An antibody Fv against CutA

The starting design is an antibody Fv that sits across a helical face and neighbouring loops of the divalent-cation tolerance protein CutA from Chlamydiota. All structures and binding effects here are predicted by computation, and none is measured in a laboratory.

The target: MSGEMIEIHWTSGSLDEARRISRYLVQERYVACAQIIPWVESIYMWDNKLETAQESKIIFKTRAENYDKIKTAIEQNCKYEVPEITWVKIDGGNKSYMDWLQASTFVEALSH

The starting design: VH: EVQLVESGGGLVQPGGSLRLSCAASGYTFSNYYIHWVRQAPGKGLEWIGGIDLRHGSIIFSPKFKGRFTISADTSKNTAYLQMNSLRAEDTAVYYCARAVTRSLMDYWGQGTLVTVSS VL: DIQMTQSPSSLSASVGDRVTITCRASSSDLVISVHWYQQKPGKAPKLLIYSTDNLHSGVPSRFSGSRSGTDFTLTISSLQPEDFATYYCQQGQGYITFGQGTKVEIK

Predicted starting complex, target first:
């Protein structure tokens, strides 16, 4: 859906990687902003073992049309073979912020 | 259809000045970047600088800061490259290009030739 | 700043050949993605591939892009007569820089 705004969630194995890829995405206007939570603790089952990992979480605000390019940039440049790159729709927000979000991103023309 | 048309090229003496124009049509001018890229005869592409027309910010290659300025008139859908203190090594075809992201130049003009010679 | 070095600087090939052009960043620092342009003599450059591996609208599928480490690659799987041109890679992290170009000529 053209023009729909989304929130992308990416989990990175390192803060340096998170910063490097996030700066590229903001600078190119694939995303309006990147919010980096520098430390999260992830707890999950892997190979029948309880694992604990210390990671960074990144939240991007952008247009839905930009997801595939963002996914590709992350996958080709991150250390993890299968990183989390999930998204949720932003159903609303304060007008000034949402207007800024739209004004700060464009690339939808390239998808055609 | 997206079109970019450069103009204002020609013969100029060393030390002279010239203003190039880039007239844009077929899209919403203020939503994109405009970059200036030059190509000396038989040489490769060299980025000069660009303007973010949505936010009004300008970026330059460090090589060209001080001698060249970039501006735009959104009422005329036109970007400008002002070149001062021209030298023989500035002889080139000068292109303008629209960029849909900061760096992605998806449409280019045909170029205008600038020759700096006595 | 980041320099992009293309190899080879020129090559000769026949119609039907597979052609590979490599673009390498001078810094381990951080070319995340490149764009590829085709330029024919007397014409402006045209965008071929953006963001490493995405074909621009109207570009034939014989063109592809990829990355391995710090090397970015443009491949033409079966060279056609209209593909004889000069090819440029371009990065945009910070300042924009182009590779020096690779001329593809008829053998």
């Amino acid at each position: 859906m053209s023009g729909e705004m989304i929130e992308i969630h990416w989990t990175s194995g390192s803060l340096d990687e998170a910063r490097r890829i996030s700066r590229y995405l903001v600078q190119e206007r694939y995303v309006a902003c990147a919010q980096i939570i520098p430390w999260v603790e992830s707890i999950y089952m892997w190979d029948n073992k309880l694992e604990t990992a210390q990671e960074s979480k990144i939240i991007f605000k952008t247009r839905a049309e930009n997801y595939d390019k963002i996914k590709t940039a992350i996958e080709q440049n991150c250390k993890y073979e299968v990183p989390e790159i999930t998204w949720v729709k932003i159903d609303g927000g304060n007008k000034s912020y949402m207007d800024w979000l739209q004004a700060s991103t464009f690339v939808e023309a390239l998808s055609h | 259809e997206v079109q970019l048309v450069e103009s204002g090229g020609g013969l100029v003496q060393p030390g002279g000045s010239l203003r190039l124009s880039c007239a844009a049509s077929g899209y919403t001018f203020s939503n994109y970047y405009i970059h200036w890229v030059r190509q000396a005869p038989g040489k490769g592409l060299e980025w000069i600088g660009g303007i973010d027309l949505r936010h009004g910010s300008i970026i330059f290659s460090p090589k060209f800061k001080g001698r060249f300025t970039i501006s735009a008139d959104t009422s005329k859908n036109t970007a400008y490259l002002q070149m001062n203190s021209l030298r023989a090594e500035d002889t080139a075809v000068y292109y303008c290009a629209r960029a849909v992201t900061r760096s992605l130049m998806d449409y280019w003009g045909q170029g205008t030739l600038v020759t700096v010679s006595s | 700043d980041i320099q992009m070095t293309q190899s080879p600087s020129s090559l000769s090939a026949s119609v039907g050949d597979r052609v590979t052009i490599t673009c390498r960043a001078s810094s381990s620092d951080l070319v995340i993605s490149v764009h590829w342009y085709q330029q024919k003599p007397g014409k402006a450059p045209k965008l071929l591939i953006y963001s490493t591996d995405n074909l621009h609208s109207g570009v034939p599928s014989r063109f592809s892009g990829s990355r391995s480490g710090t090397d970015f690659t443009l491949t033409i799987s079966s060279l056609q007569p209209e593909d004889f041109a000069t090819y440029y890679c371009q990065q945009g992290q910070g300042y924009i820089t182009f590779g020096q170009g690779t001329k593809v000529e008829i053998k």

Heavy and light chain residues carry H: and L:, target residues have no prefix, and numbering is sequential along each chain. CDR-H3 lies over Q27 and E28 and reaches F106 and L110, while CDR-H2 meets R29. The light chain covers R20, Y24 and N77. Each step is compared with the reference, the best design so far.

We begin with H:R102->Y in CDR-H3 and L:G92->F in CDR-L3. The arginine lies against Q27 and E28, which the glycine only grazes. The pair is predicted to boost binding and becomes the reference. H:Y102 forms a backbone-to-backbone hydrogen bond with Q27, and L:F92 rests on Y24 and E28. The phenyl ring plausibly fills space that glycine leaves empty, though either mutation could be responsible.

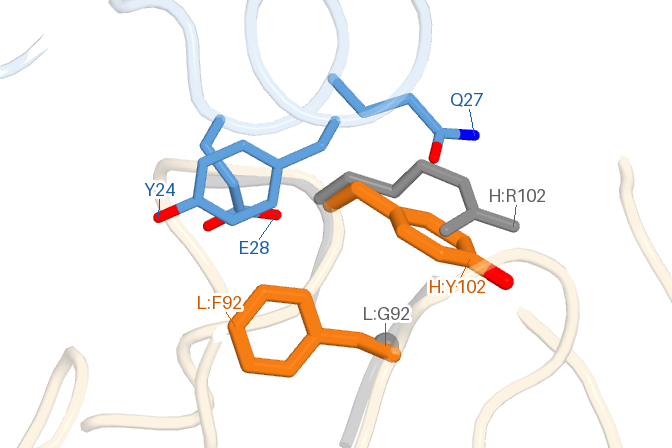
H:R102->Y and L:G92->F near Y24, Q27 and E28, with the old binder laid onto the new pose, old side chains in gray, new ones in orange and target residues in blue. The close-ups each come from a single predicted structure, whose polar contacts are dashed; the description keeps to bonds found in a majority of the models.

Next come H:V100->P and L:G94->D. The valine contacts F106 and L110, and its backbone bonds to R29; the glycine now has no stable partner. This design is predicted to bind more tightly, and both mutations are kept. H:P100 settles against V107 and A109, while L:D94 forms a salt bridge with R23. Proline may stiffen the loop against these small nonpolar residues, and the charge pairing may contribute too.

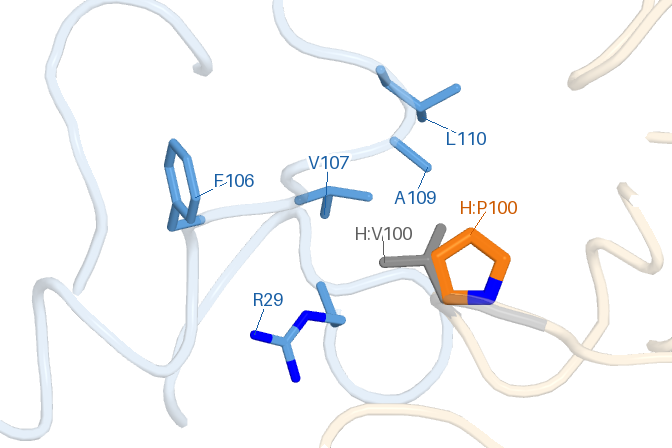
H:V100->P with R29, F106, V107, A109 and L110.

H:Y102->T and L:F92->Y alter the rings lying on Q27 and on Y24 and E28, respectively. The pair is predicted to be harmless but no help, so the reference stays. Threonine keeps the backbone bond to Q27, suggesting that a ring is not essential there. L:Y92 gains a hydrogen bond to E28, but H:T101 and the H:S103 backbone lose theirs, perhaps an even trade.

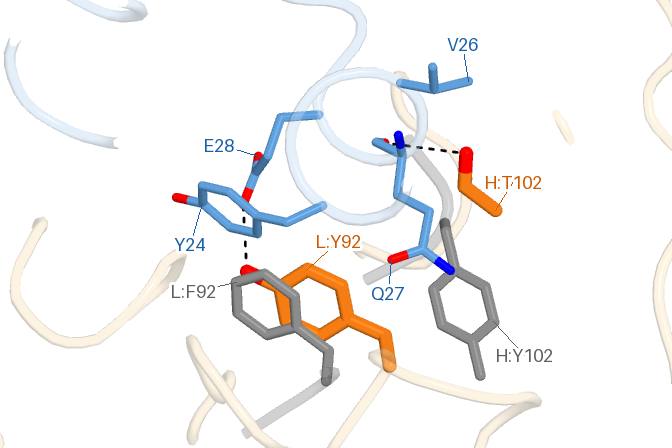
L:F92->Y and H:Y102->T with Y24, V26, Q27 and E28.

Now take H:Y102->F and H:S103->V. The tyrosine sits on Q27, and the serine bonds to E28 through both backbone and side chain. The design ranks far lower, with no reliable pose. Both hydroxyls are gone, and the serine's may matter more, since valine offers the E28 carboxylate no side-chain donor.

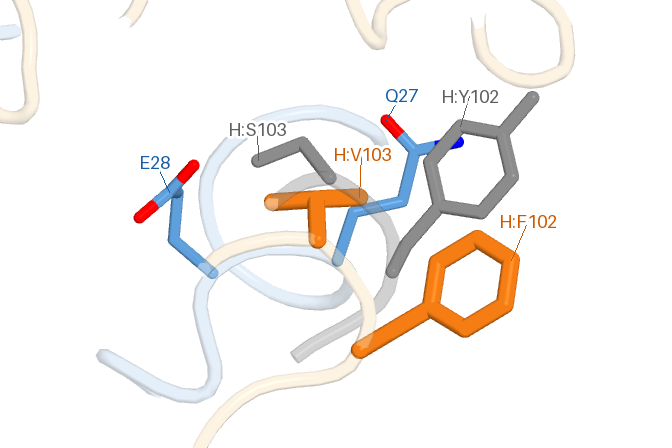
H:Y102->F and H:S103->V with Q27 and E28.

H:T101->S trims a residue that bonds to E28 and touches R29 and V107, while L:F92->R replaces the ring on Y24 and E28. Together they are predicted to diminish binding sharply. The arginine forms a salt bridge with E28, but the pose shifts, H:S101 touches only E28, and H:P100 leaves V107 and A109. The new charge pair apparently cannot make up for the lost fit.

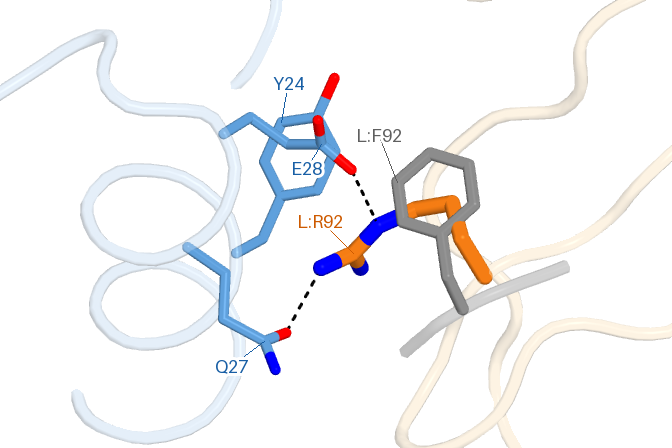
L:F92->R with Y24, Q27 and E28.

With H:Y102->R and L:D94->G, the residues contacting Q27 and R23 revert to their starting forms. The design is predicted to bind much more weakly. Arginine still touches Q27 but lacks the backbone bond, the R23 salt bridge disappears, and H:P100 loses its partners. Either reversion could be the cause.

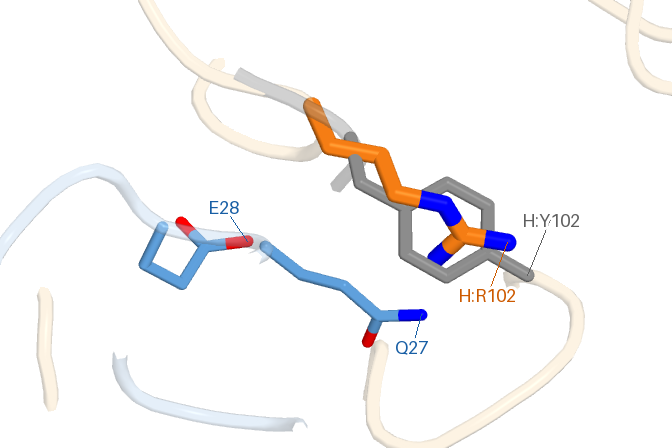
H:Y102->R with Q27 and E28.

The next step combines H:Y102->W and H:S103->R, beside Q27 and E28, with L:I32->L, where the CDR-L1 isoleucine nestles among I21, Y24 and N77. It ranks far lower, and no dependable pose emerges. Two bulkier neighbours may crowd CDR-H3, and leucine's different branching may fit the helices poorly.

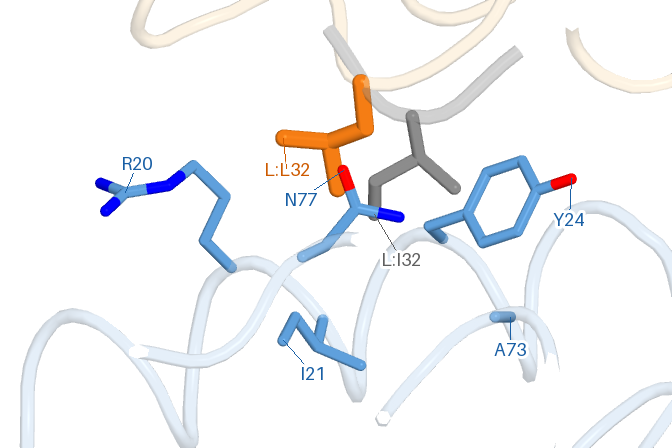
L:I32->L with R20, I21, Y24, A73 and N77.

H:P100->V and H:Y102->R restore the original CDR-H3, replacing the proline on V107 and A109 and the tyrosine on Q27. This is predicted to be very harmful. Valine merely brushes the target, and arginine again lacks the Q27 backbone bond. Since the light chain is unchanged, these two loop positions appear to matter, at least jointly.

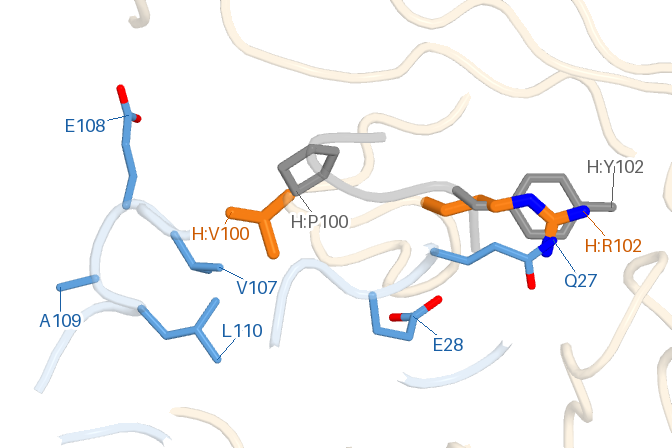
H:P100->V and H:Y102->R with Q27, E28, V107, E108, A109 and L110.

In CDR-L3, L:F92->Y changes the ring on Y24 and E28, and L:D94->R reverses the charge paired with R23. Predicted binding falls steeply. The tyrosine keeps the ring's contacts, but the arginine only skims Q27, and L:S51 loses its bond to Y30. Tyrosine was tolerated earlier in other company, so a positive charge near R23 is the likelier culprit.

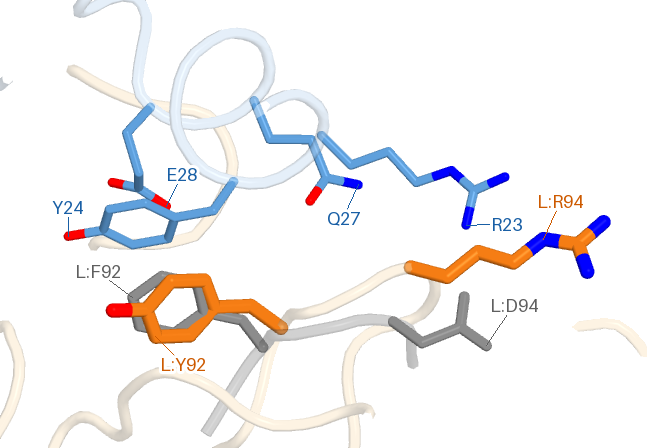
L:F92->Y and L:D94->R with R23, Y24, Q27 and E28.

We turn to L:S33->G and L:V34->I in CDR-L1, with L:H56->Y in CDR-L2. Of the old residues, only the serine has a steady contact, with Y24. The trio is predicted to be helpful and becomes the reference. L:Y56 reaches L110, while L:G33 scarcely meets Y24 and L:I34 stays out of contact. Covering the leucine with a ring may explain the gain, though nothing isolates it. The L:D94 salt bridge drops out, so it seems dispensable here.

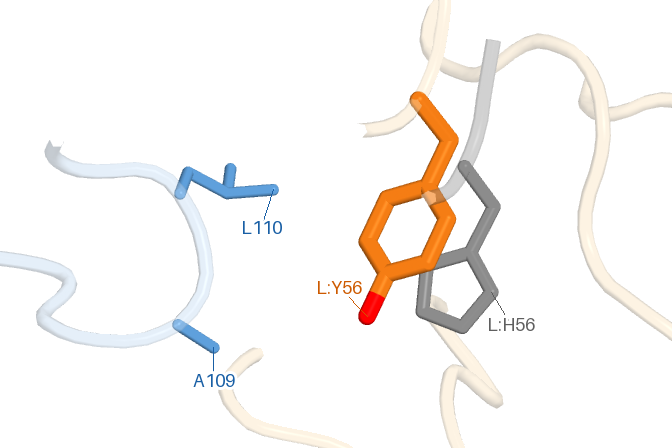
L:H56->Y with A109 and L110.

H:Y102->P, H:D106->I and L:F92->W replace the tyrosine on Q27, an aspartate grazing A109, and the ring on Y24 and E28. The design ranks far lower and has no trustworthy pose. Proline lacks a backbone NH and could distort the loop at Q27, while tryptophan may be too large for its space.

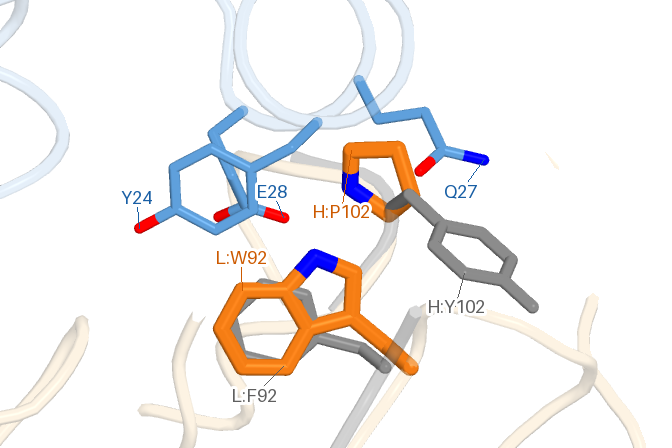
L:F92->W and H:Y102->P with Y24, Q27 and E28.

Then H:P100->V is paired with L:I32->F. The proline rests on V107 and A109; the isoleucine touches R20, I21, Y24 and N77, with a backbone bond to N77. The pair is predicted to diminish binding greatly, leaving the pose uncertain. Valine is compatible with a pose in earlier designs, so the phenyl ring may be overfilling the isoleucine's site.

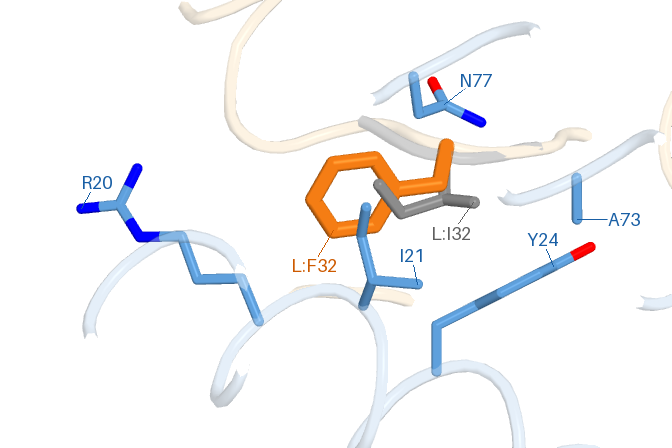
L:I32->F with R20, I21, Y24, A73 and N77.

H:L104->R, L:L30->F and L:I32->T change the leucines on L110 and R20 and that same isoleucine. The result is predicted to bind more weakly. H:R104 trades L110 for a salt bridge with E28, L:F30 stays on R20, and L:T32 keeps Y24 and N77 but loses R20 and I21. Reduced nonpolar contact is a plausible cause.

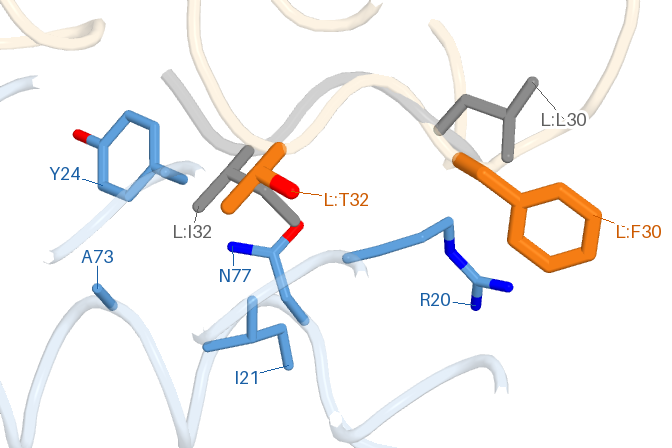
L:I32->T and L:L30->F with R20, I21, Y24, A73 and N77.

Consider L:V31->F, L:I32->V and L:Y50->F. The valine is just within reach of N77, the isoleucine fills its site by I21 and Y24, and the framework tyrosine lies on L110. This design ranks far lower. The pose shifts as L:F31 takes over the isoleucine's contacts, leaving L:V32 only Y24. L:D29 and L:L30 lose R20, and L:F50 hardly reaches L110. The new ring seems to pull CDR-L1 out of register.

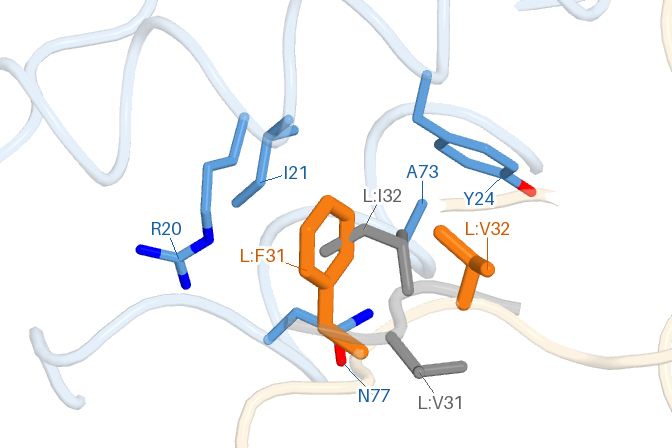
L:I32->V and L:V31->F with R20, I21, Y24, A73 and N77.

H:T101->V, H:L104->F and L:Y50->E replace the threonine bonded to E28 and two residues covering L110. They are predicted to be very harmful, and no convincing pose is found. Valine has threonine's shape without its hydroxyl, and glutamate puts a charge beside a leucine; either could be costly.

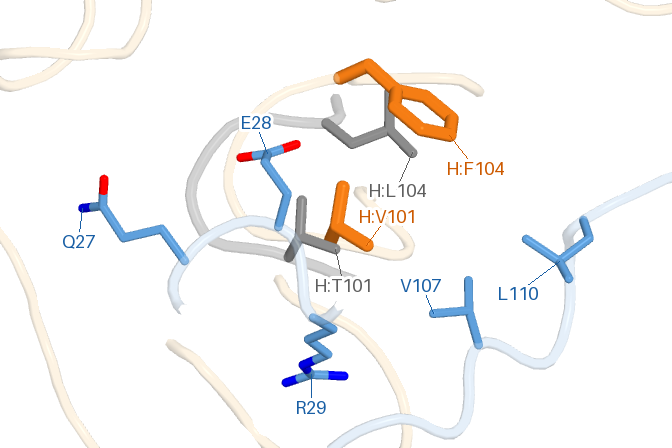
H:T101->V and H:L104->F with Q27, E28, R29, V107 and L110.

In L:D29->N and L:F92->S, the aspartate bonds to R20 through its backbone, and the ring lies on Y24 and E28. The pair is predicted to diminish binding. Asparagine keeps the backbone bond, while serine bonds to Q27 and E28 but gives up Y24. Those bonds probably do not replace the ring's packing, although losing a negative charge near R20 may also count.

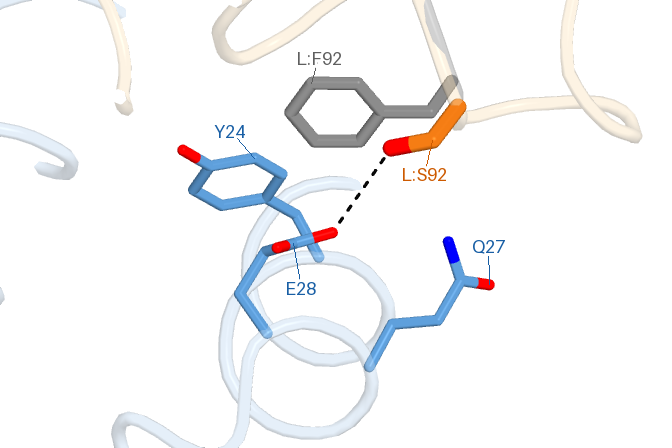
L:F92->S with Y24, Q27 and E28.

H:P100->D comes with L:S51->L and L:N54->T. The proline contacts V107 and A109, and the two CDR-L2 residues hydrogen-bond to Y30 and K69, respectively. Binding is predicted to be much weaker, with no settled pose. Aspartate is a poor chemical match for the nonpolar patch, and leucine cannot reproduce the serine's bond.

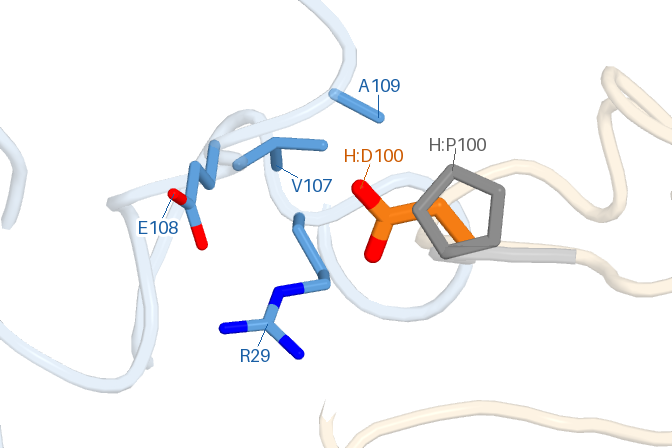
H:P100->D with R29, V107, E108 and A109, the variant laid onto the earlier design's pose.

H:T101->I and L:Y50->P again change the threonine at E28 and the tyrosine on L110. The design ranks far lower, without a credible pose. Isoleucine cannot donate a side-chain hydrogen bond, and proline may disturb the framework as well as uncover L110.

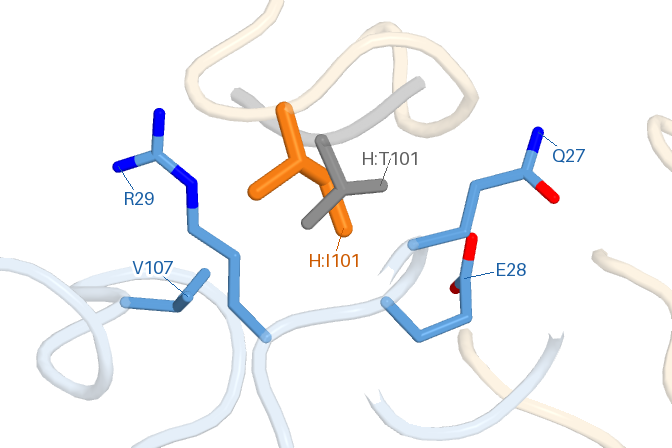
H:T101->I with Q27, E28, R29 and V107.

The best design overall is the reference from the tenth step, carrying H:V100->P, H:R102->Y, L:S33->G, L:V34->I, L:H56->Y, L:G92->F and L:G94->D. It ranks far higher than the start, and its interface is predicted with confidence.

Its sequence: VH: EVQLVESGGGLVQPGGSLRLSCAASGYTFSNYYIHWVRQAPGKGLEWIGGIDLRHGSIIFSPKFKGRFTISADTSKNTAYLQMNSLRAEDTAVYYCARAPTYSLMDYWGQGTLVTVSS VL: DIQMTQSPSSLSASVGDRVTITCRASSSDLVIGIHWYQQKPGKAPKLLIYSTDNLYSGVPSRFSGSRSGTDFTLTISSLQPEDFATYYCQQFQDYITFGQGTKVEIK

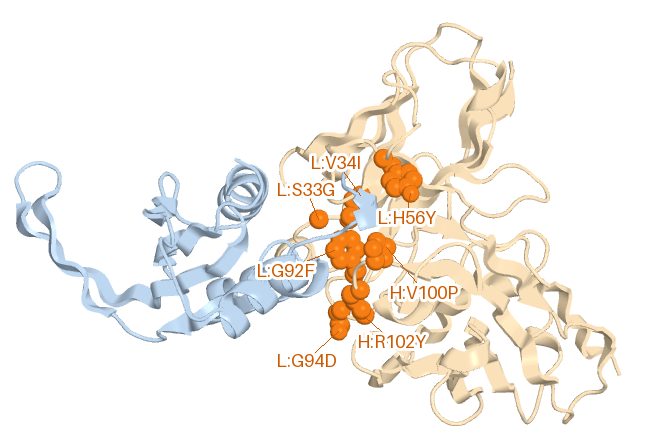
The final complex, with the target in pale blue, the binder in pale orange and side chains that differ from the start as orange spheres.

So what does CutA want from a binder? Because mutations come in groups, the lessons are inferences. At Q27 and E28, the predictions favor small hydroxyl residues, H:T101 and H:S103, flanking a residue whose backbone bonds to Q27, such as H:Y102 or possibly threonine. On the helices, they favor L:I32 against I21, Y24 and N77, and a medium-sized ring, L:F92, on Y24 and E28. Near the target's C-terminus, they favor H:P100 on V107 and A109, with H:L104, L:Y50 and L:Y56 covering L110. L:S51 and L:N54 add polar contacts to Y30 and K69.

The predictions argue against removing the hydroxyls at E28, adding bulk at L:V31 or L:I32, and placing a positive charge near R23 or charges against the nonpolar patch. They also discourage trading close packing for a salt bridge to E28, as both designs that gain one rank lower.